The target was a bacterial thermonuclease, a member of a family of enzymes that cleave nucleic acids. The site combined several helices with neighbouring loops and offered both hydrophobic patches and charged side chains. The starting design was an 89-residue minibinder that faced it mainly with its third and fourth helices and the loop between them.

Target sequence: MRFRRTTWWNAGRWLALTALVGVLSTAASARAAAPCAMPRKPAGLHPVSVVRVVDGDTIVVHAADGRNQRVRLIGIDSPEVHASDKLRRDAQRSGRDAAAIQALGAKASEFTKKYLAGRQVELERDVTPADRYGRTLAYVWLGEELYNLVIVRDGYAGLLTLPPNVRYASVLAACHRTARESRRGLWALNE

Starting binder sequence: MSKRELAERLADALRRFIEDVKSGSPDAKESDREAKEAADRFKDKARGDGLLYFLAKTMAMVDPEAPILPTDENNAEALLRLLERRGYR

The predicted pose of the binder on its target:
Amino acid sequence: MRFRRTTWWNAGRWLALTALVGVLSTAASARAAAPCAMPRKPAGLHPVSVVRVVDGDTIVVHAADGRNQRVRLIGIDSPEVHASDKLRRDAQRSGRDAAAIQALGAKASEFTKKYLAGRQVELERDVTPADRYGRTLAYVWLGEELYNLVIVRDGYAGLLTLPPNVRYASVLAACHRTARESRRGLWALNE
Amino acid sequence: MSKRELAERLADALRRFIEDVKSGSPDAKESDREAKEAADRFKDKARGDGLLYFLAKTMAMVDPEAPILPTDENNAEALLRLLERRGYR
């Protein structure tokens, strides 16, 4: 169900409570969920080249200073493609668990490869510019598209919001709900 | 505890958190912590279900002392709905 109230009035569905809804719905109607809408790209970002996709939420770029940087996409989390030594040992004890996790990671990684591999992108920083592992934390822009939004909207990433890096948290949440409700990407998988 | 017992405790914690957030309850921060702790306990029982494991792990990674954001409610709803689709209450 979209938040559109179209046209030809559908009196029988909601109108029996118009007086009551009028009082309550002023707050509810004014609080309609934020849409999954592409934000405006900030000015002054600098291009970098994507030289490798590590997994759905991590890429390597060739920066203007001539160095390669590992970039972790802010606000999202995707299943891992590369099992850690700990996960591999755990999977040997518990059977097929590592393979199931890696299969989901492969789907998310393939999506990011289709969008970003070999492309020029622009990085936008938030408050905290790097994590404890030395990865650059950034939003990734492909032209006017915020890739952090695209991967969530199409259902290949979940939300991982870590303050103070919250610039796009609200729109990412809206896009995540849309992807789940539309059964996109990983949300379409059978159980 | 069994996978089912942990899943049902997680579902209950998620329902409390979602309700506390929607109602503006002062208890929302405590139910947020409880849901994240329950997700952390449950996730290792879900390793055979890649998506369920992924959602529980992601919730458990969020600092339970951080302010509640719209993404926390969204994550809780996603995990609760997936638990229900898997046949947990």

Every structure and binding outcome described here was computed, and none was measured. Each round mutated the best design so far, the incumbent, and was judged against it.

## Round 1: Leu69 and Asn75

Binder Leu69 was changed to Lys and Asn75 to Asp. The loop leucine had rested against target Thr161 and Val166, while the asparagine, in helix 4, hydrogen-bonded to the backbone of target Leu159. The pair was predicted to destabilize the complex severely and was dropped. No reliable pose emerged. Burying either new charge could have been costly, but the two effects could not be separated.

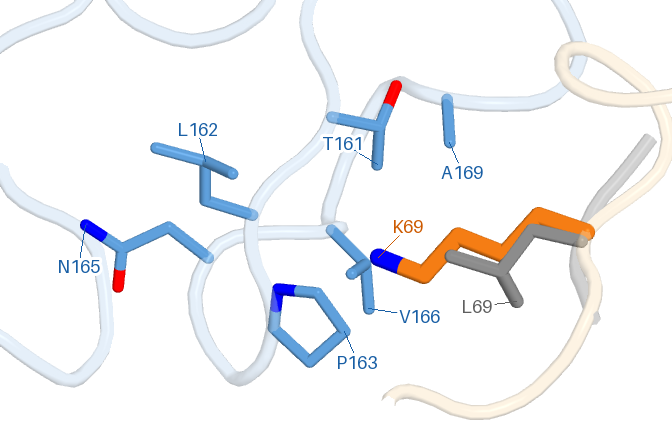
Leu69 to Lys, laid onto the earlier pose near target Thr161, Pro163 and Val166, with the old side chain gray, the new one orange and target residues blue. Dashes in these pictures mark polar contacts in a single prediction; the discussion ignores those that don't recur across predictions.

## Round 2: Arg86

Binder Arg86, in helix 4, only grazed target Glu191 and was mutated to Glu. Predicted affinity was essentially unchanged, and the incumbent stayed. The glutamate found no lasting partner, suggesting that this position was too peripheral for a charge reversal to matter.

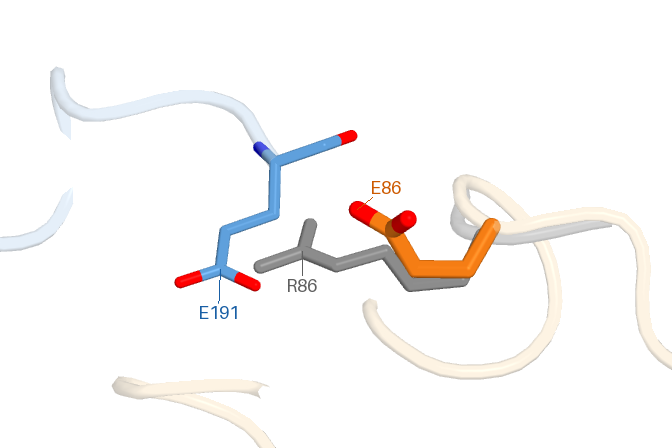
Arg86 to Glu, shown with target Glu191.

## Round 3: Met61

The mutation Met61 to Gly removed a helix 3 side chain that lay against target Leu160. It was predicted to impair binding and was discarded. The variant could not be placed with confidence. Glycine leaves nothing to cover the leucine and also loosens helices, so either effect may have contributed.

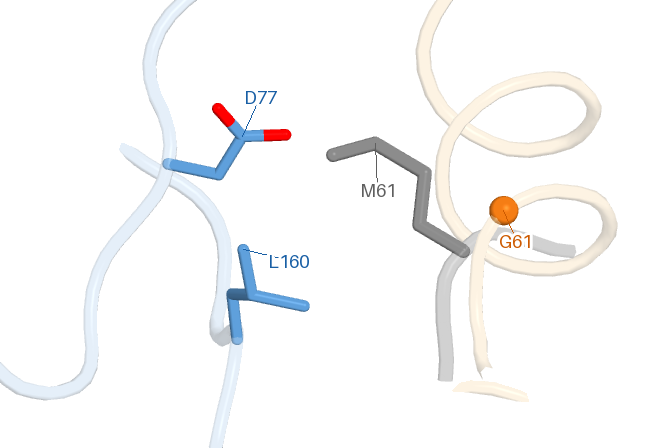
Met61 to Gly, shown with target Asp77 and Leu160.

## Round 4: Arg86

Binder Arg86, with its marginal contact to target Glu191, was next changed to Asn. The variant performed on a par with the incumbent in silico and was not kept. Asn86 likewise just brushed Glu191. Elsewhere, binder Asn74 lost its packing against target His176 and its hydrogen bond to Arg180, at no evident cost.

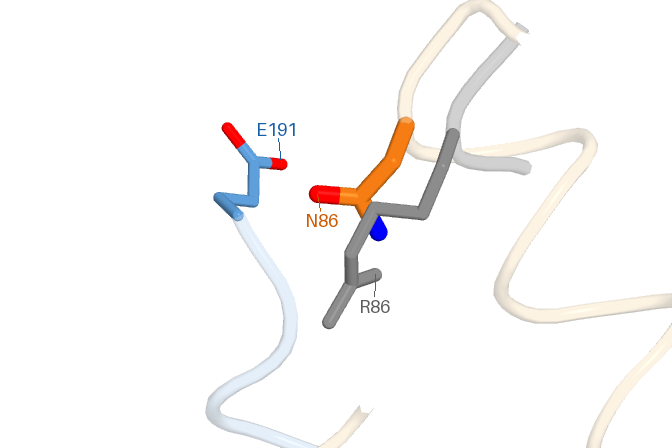
Arg86 to Asn, shown with target Glu191.

## Round 5: Gly50

Gly50, in the binder's helix 3, had made only glancing contact with target Leu104 and was mutated to Ala. Predicted affinity was much higher, and this variant became the incumbent. The new methyl group nestled against target Ala100, Ile101 and Leu104, and binder Asn74 gained contact with target Ala173. Alanine probably filled a small hydrophobic gap while also steadying the helix.

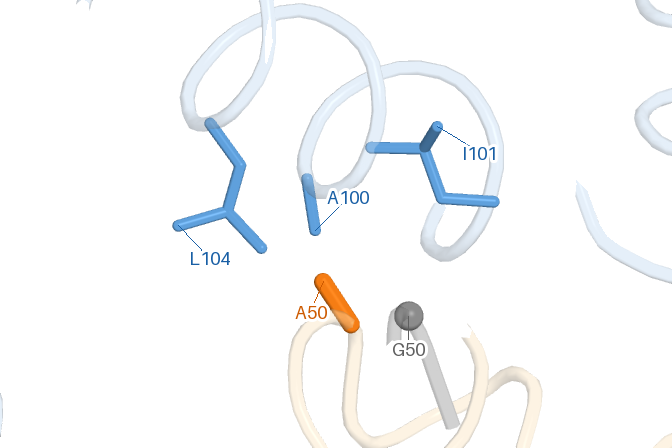
Gly50 to Ala, shown with target Ala100, Ile101 and Leu104.

## Round 6: Phe54 and Asp63

This round combined Phe54 to Arg with Asp63 to Asn. The binder's helix 3 phenylalanine had lain against target Asp77, Ser78, Pro79 and Gly158, whereas the loop aspartate had no regular partner. The variant underperformed badly in silico and was rejected. It gave no dependable pose. Replacing a well-seated aromatic ring with a flexible, charged chain seemed the likelier cause, although neither mutation was tested alone.

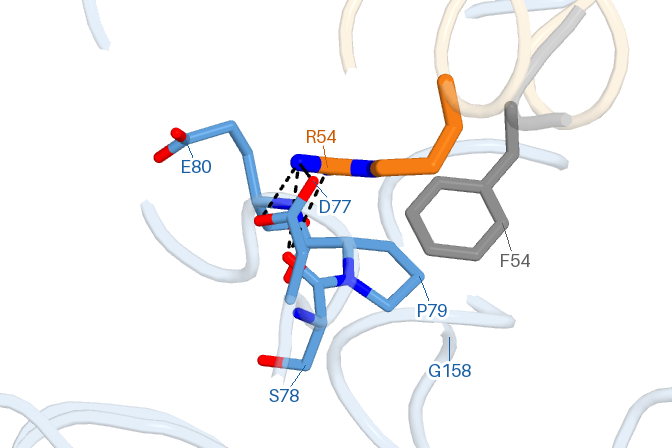
Phe54 to Arg, shown with target Asp77, Ser78, Pro79, Glu80 and Gly158.

## Round 7: Leu82

Binder Leu82, a helix 4 residue with no persistent target contact, was shortened to Ala. This was predicted to leave binding about the same, so the leucine stayed. Ala82 did not engage the target either, as expected of a position outside the interface.

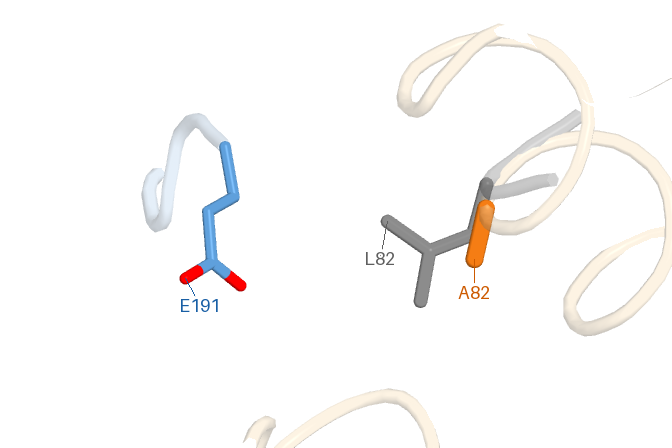
Leu82 to Ala, shown with target Glu191.

## Round 8: Arg81

Arg81, also in helix 4 and without a steady partner on the target, was changed to Asp. The mutation was predicted to stabilize the complex and joined Ala50 in the incumbent. Asp81 formed a salt bridge with target Arg180, which gave up its hydrogen bond to binder Asn74. Binder Asp49 also came against target Glu191. The likely benefit was an acid replacing a positive charge near the target's arginine-rich helix.

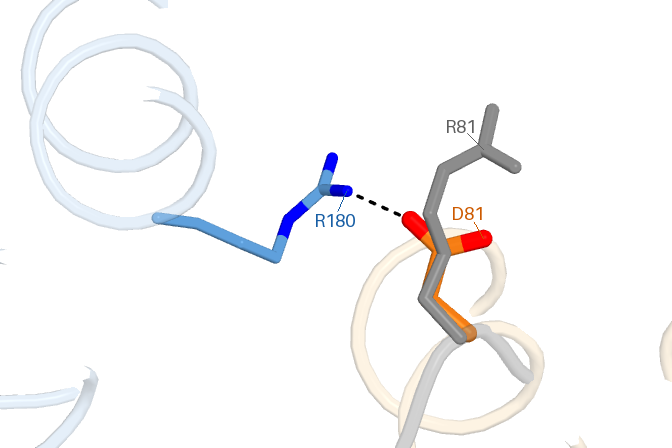
Arg81 to Asp, shown with target Arg180.

## Round 9: Arg86

Arg86 to Asn was tried again, now that the binder arginine leaned on target Glu191. Predicted affinity hardly moved, and the incumbent was retained. Asn86 skimmed target Asn190 and the pose shifted. Binder Thr58 gained contact with target Leu160, while binder Arg47 lost its packing with Asp90 and binder Asp49 left Glu191. These changes may have roughly cancelled.

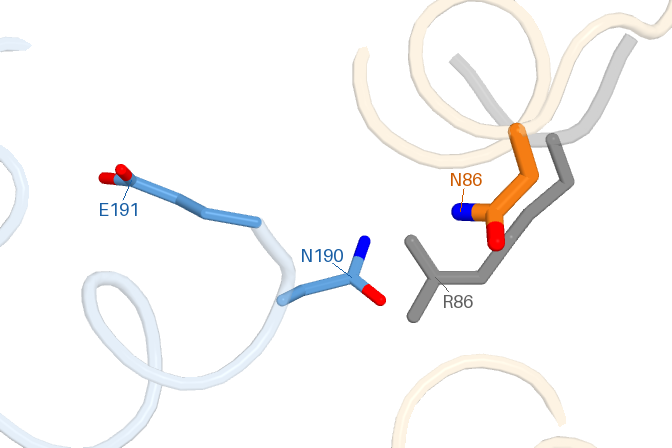
Arg86 to Asn, shown with target Asn190 and Glu191.

## Round 10: Asn74

Binder Asn74 was mutated to Lys. From helix 4, the asparagine had touched target Leu159 and Ala173 and hydrogen-bonded to His176. The lysine was predicted to diminish binding sharply and was not carried forward. It lost those contacts and sat near the like charge of target Arg177. Binder Glu77 also lost its salt bridge to that arginine, and binder Phe54 its contact with target Gly158. A cation appeared poorly suited to this already positive patch.

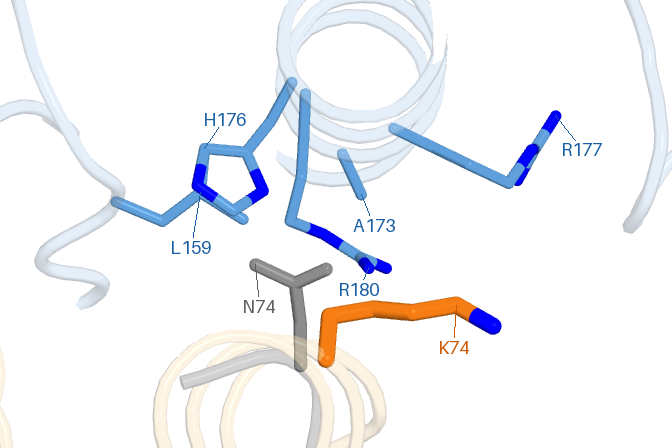
Asn74 to Lys, shown with target Leu159, Ala173, His176, Arg177 and Arg180.

## Round 11: Lys57

Lys57, in the binder's helix 3, had formed a salt bridge with target Asp77 and was changed to Ala. Predicted affinity was lower, so the lysine was kept. The pose shifted, bringing Ala57 against target His82 and taking binder Ala50 off target Leu104. The salt bridge had probably helped hold the helix in register.

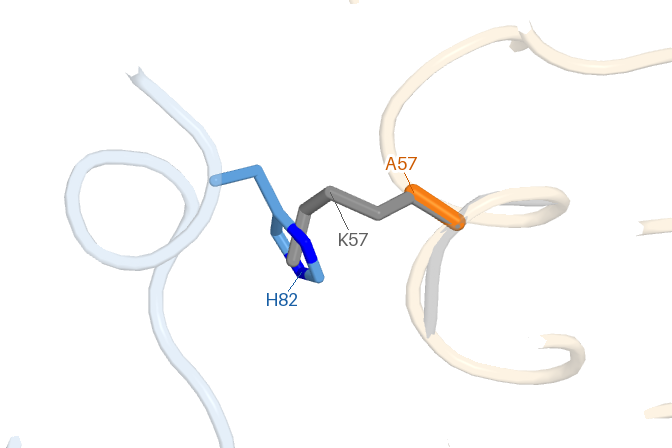
Lys57 to Ala, with the old binder laid onto the new pose beside target His82.

## Round 12: Asp44

Binder Asp44, in helix 2, was salt-bridged to target Lys86 and was mutated to Asn. The variant roughly matched the incumbent in silico and did not replace it. Asn44 made no sustained target contact. The lost bridge apparently contributed little, perhaps because it was exposed to solvent.

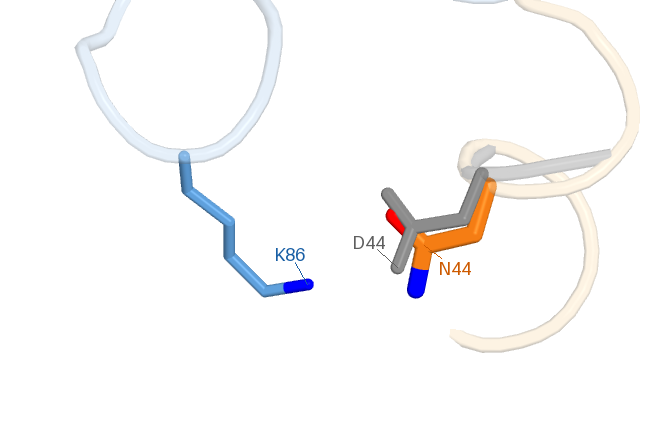
Asp44 to Asn, shown with target Lys86.

## Round 13: Arg85

Arg85 to Trp altered a binder residue in helix 4 that lay against target Arg183 despite their like charges. It was predicted to impair binding and was set aside. The tryptophan contacted target Arg183 and Asn190, while binder Asp49 moved away from target Glu191. With an apparent repulsion removed, the contacts did not readily explain the loss.

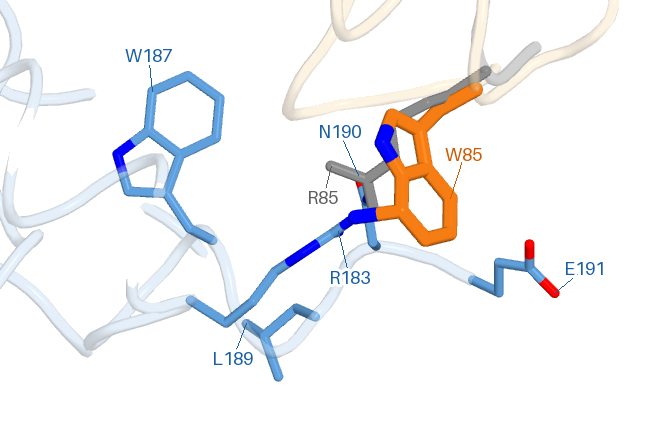
Arg85 to Trp, shown with target Arg183, Trp187, Leu189, Asn190 and Glu191.

## Round 14: Pro67 and Pro70

Binder Pro67 was changed to Ser and Pro70 to Val. The first, in the loop, had no consistent target contact, and the second, at the start of helix 4, lightly met target Ser170 and Ala173. Predicted affinity was far lower, and both prolines were retained. No trustworthy pose was obtained. Proline restricts the backbone, so the loop and helix start may have lost their shape, though the blame could not be assigned to one mutation.

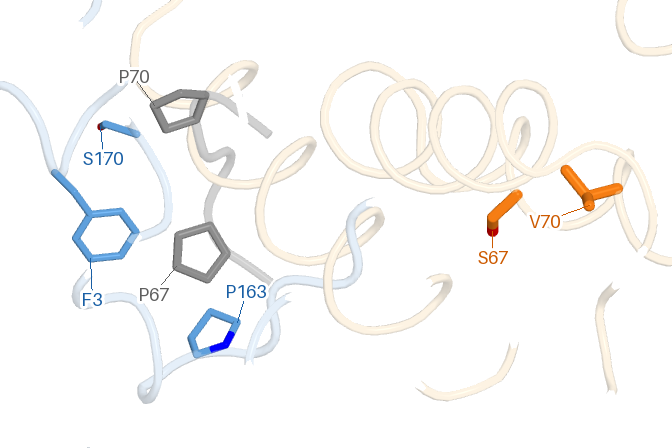
Pro67 to Ser and Pro70 to Val, laid onto the earlier pose with target Phe3, Pro163 and Ser170.

## Round 15: Pro67 and Asn74

Here Pro67 to Glu was paired with Asn74 to Glu. The binder proline had no steady target contact, while the asparagine touched target Leu159 and Ala173 and hydrogen-bonded to His176. Together they were predicted to boost binding, and both entered the incumbent.

Glu74 preserved those contacts, formed salt bridges with target Arg177 and Arg180, and hydrogen-bonded to the Arg177 backbone. Glu67 merely grazed target Pro163, although binder Ala66 and Leu69 gained packing against target Pro163 and Val166, respectively. Charge complementarity at position 74 was the most plausible explanation and fitted the lysine result, but Glu74 was never tested alone.

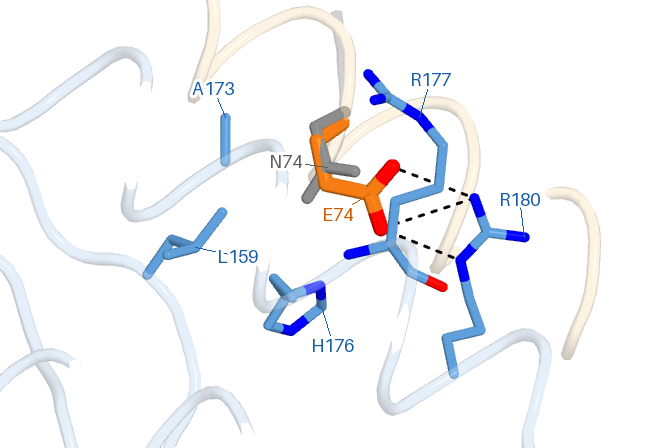
Asn74 to Glu, shown with target Leu159, Ala173, His176, Arg177 and Arg180.

## Round 16: Met61 and Asp81

Binder Met61, against target Leu160, was changed to Gln, and Asp81, salt-bridged to target Arg180, was returned to Arg. No appreciable change in binding was predicted, and the incumbent stood. Gln61 still covered Leu160 and added a hydrogen bond to target Asp77. Arg81 scarcely reached Arg180, while binder Arg86 gained a salt bridge to target Glu191. Gains may have offset the lost bridge, or Glu74 may have made Asp81 less important.

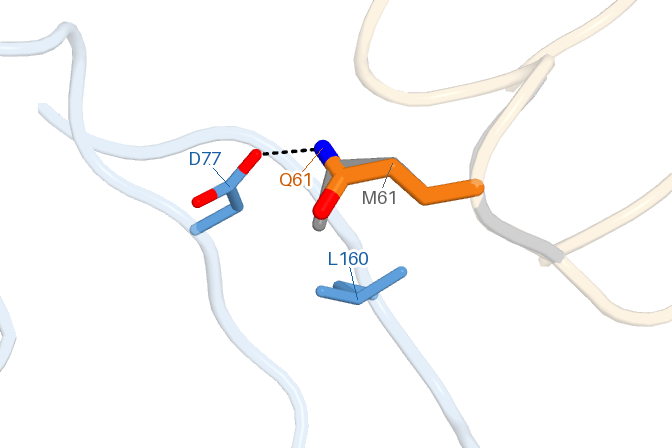
Met61 to Gln, shown with target Asp77 and Leu160.

## The resulting design

The best design came from round 15 and carried Gly50 to Ala, Pro67 to Glu, Asn74 to Glu and Arg81 to Asp. It far outperformed the starting binder in silico, and its interface was modelled with confidence.

Final binder sequence: MSKRELAERLADALRRFIEDVKSGSPDAKESDREAKEAADRFKDKARGDALLYFLAKTMAMVDPEAEILPTDEENAEALLDLLERRGYR

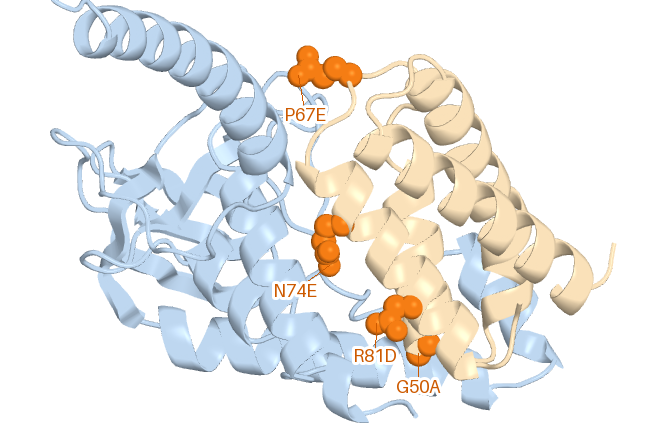
The final complex, with the target pale blue, the binder pale orange and side chains that differ from the start as orange spheres.

## What the target wants

Along binder helix 3, the predictions favored alanine over glycine at 50, against target Ala100, Ile101 and Leu104, and a lysine at 57 to pair with target Asp77. Position 61 seemed to need a side chain long enough to cover target Leu160. Along helix 4, they favored acids facing target Arg177 and Arg180, with aspartate at 81 and probably glutamate at 74.

The modelled interface also relied on the Phe54 ring, nonpolar Leu69, Pro70 and the hydrogen bond from Asn75 to the target backbone. These are best preserved, though each was changed only as part of a pair. Binder Tyr53 against target Ile101, Leu55 and Ala78 against Trp187, and Thr58 and Thr71 added untested contacts.

The predictions argued against lysine at 74, glycine at 61, alanine at 57 and tryptophan at 85, and more tentatively against new charges at 54, 69 or 75. Binder positions 44, 82 and 86 tolerated the substitutions tried.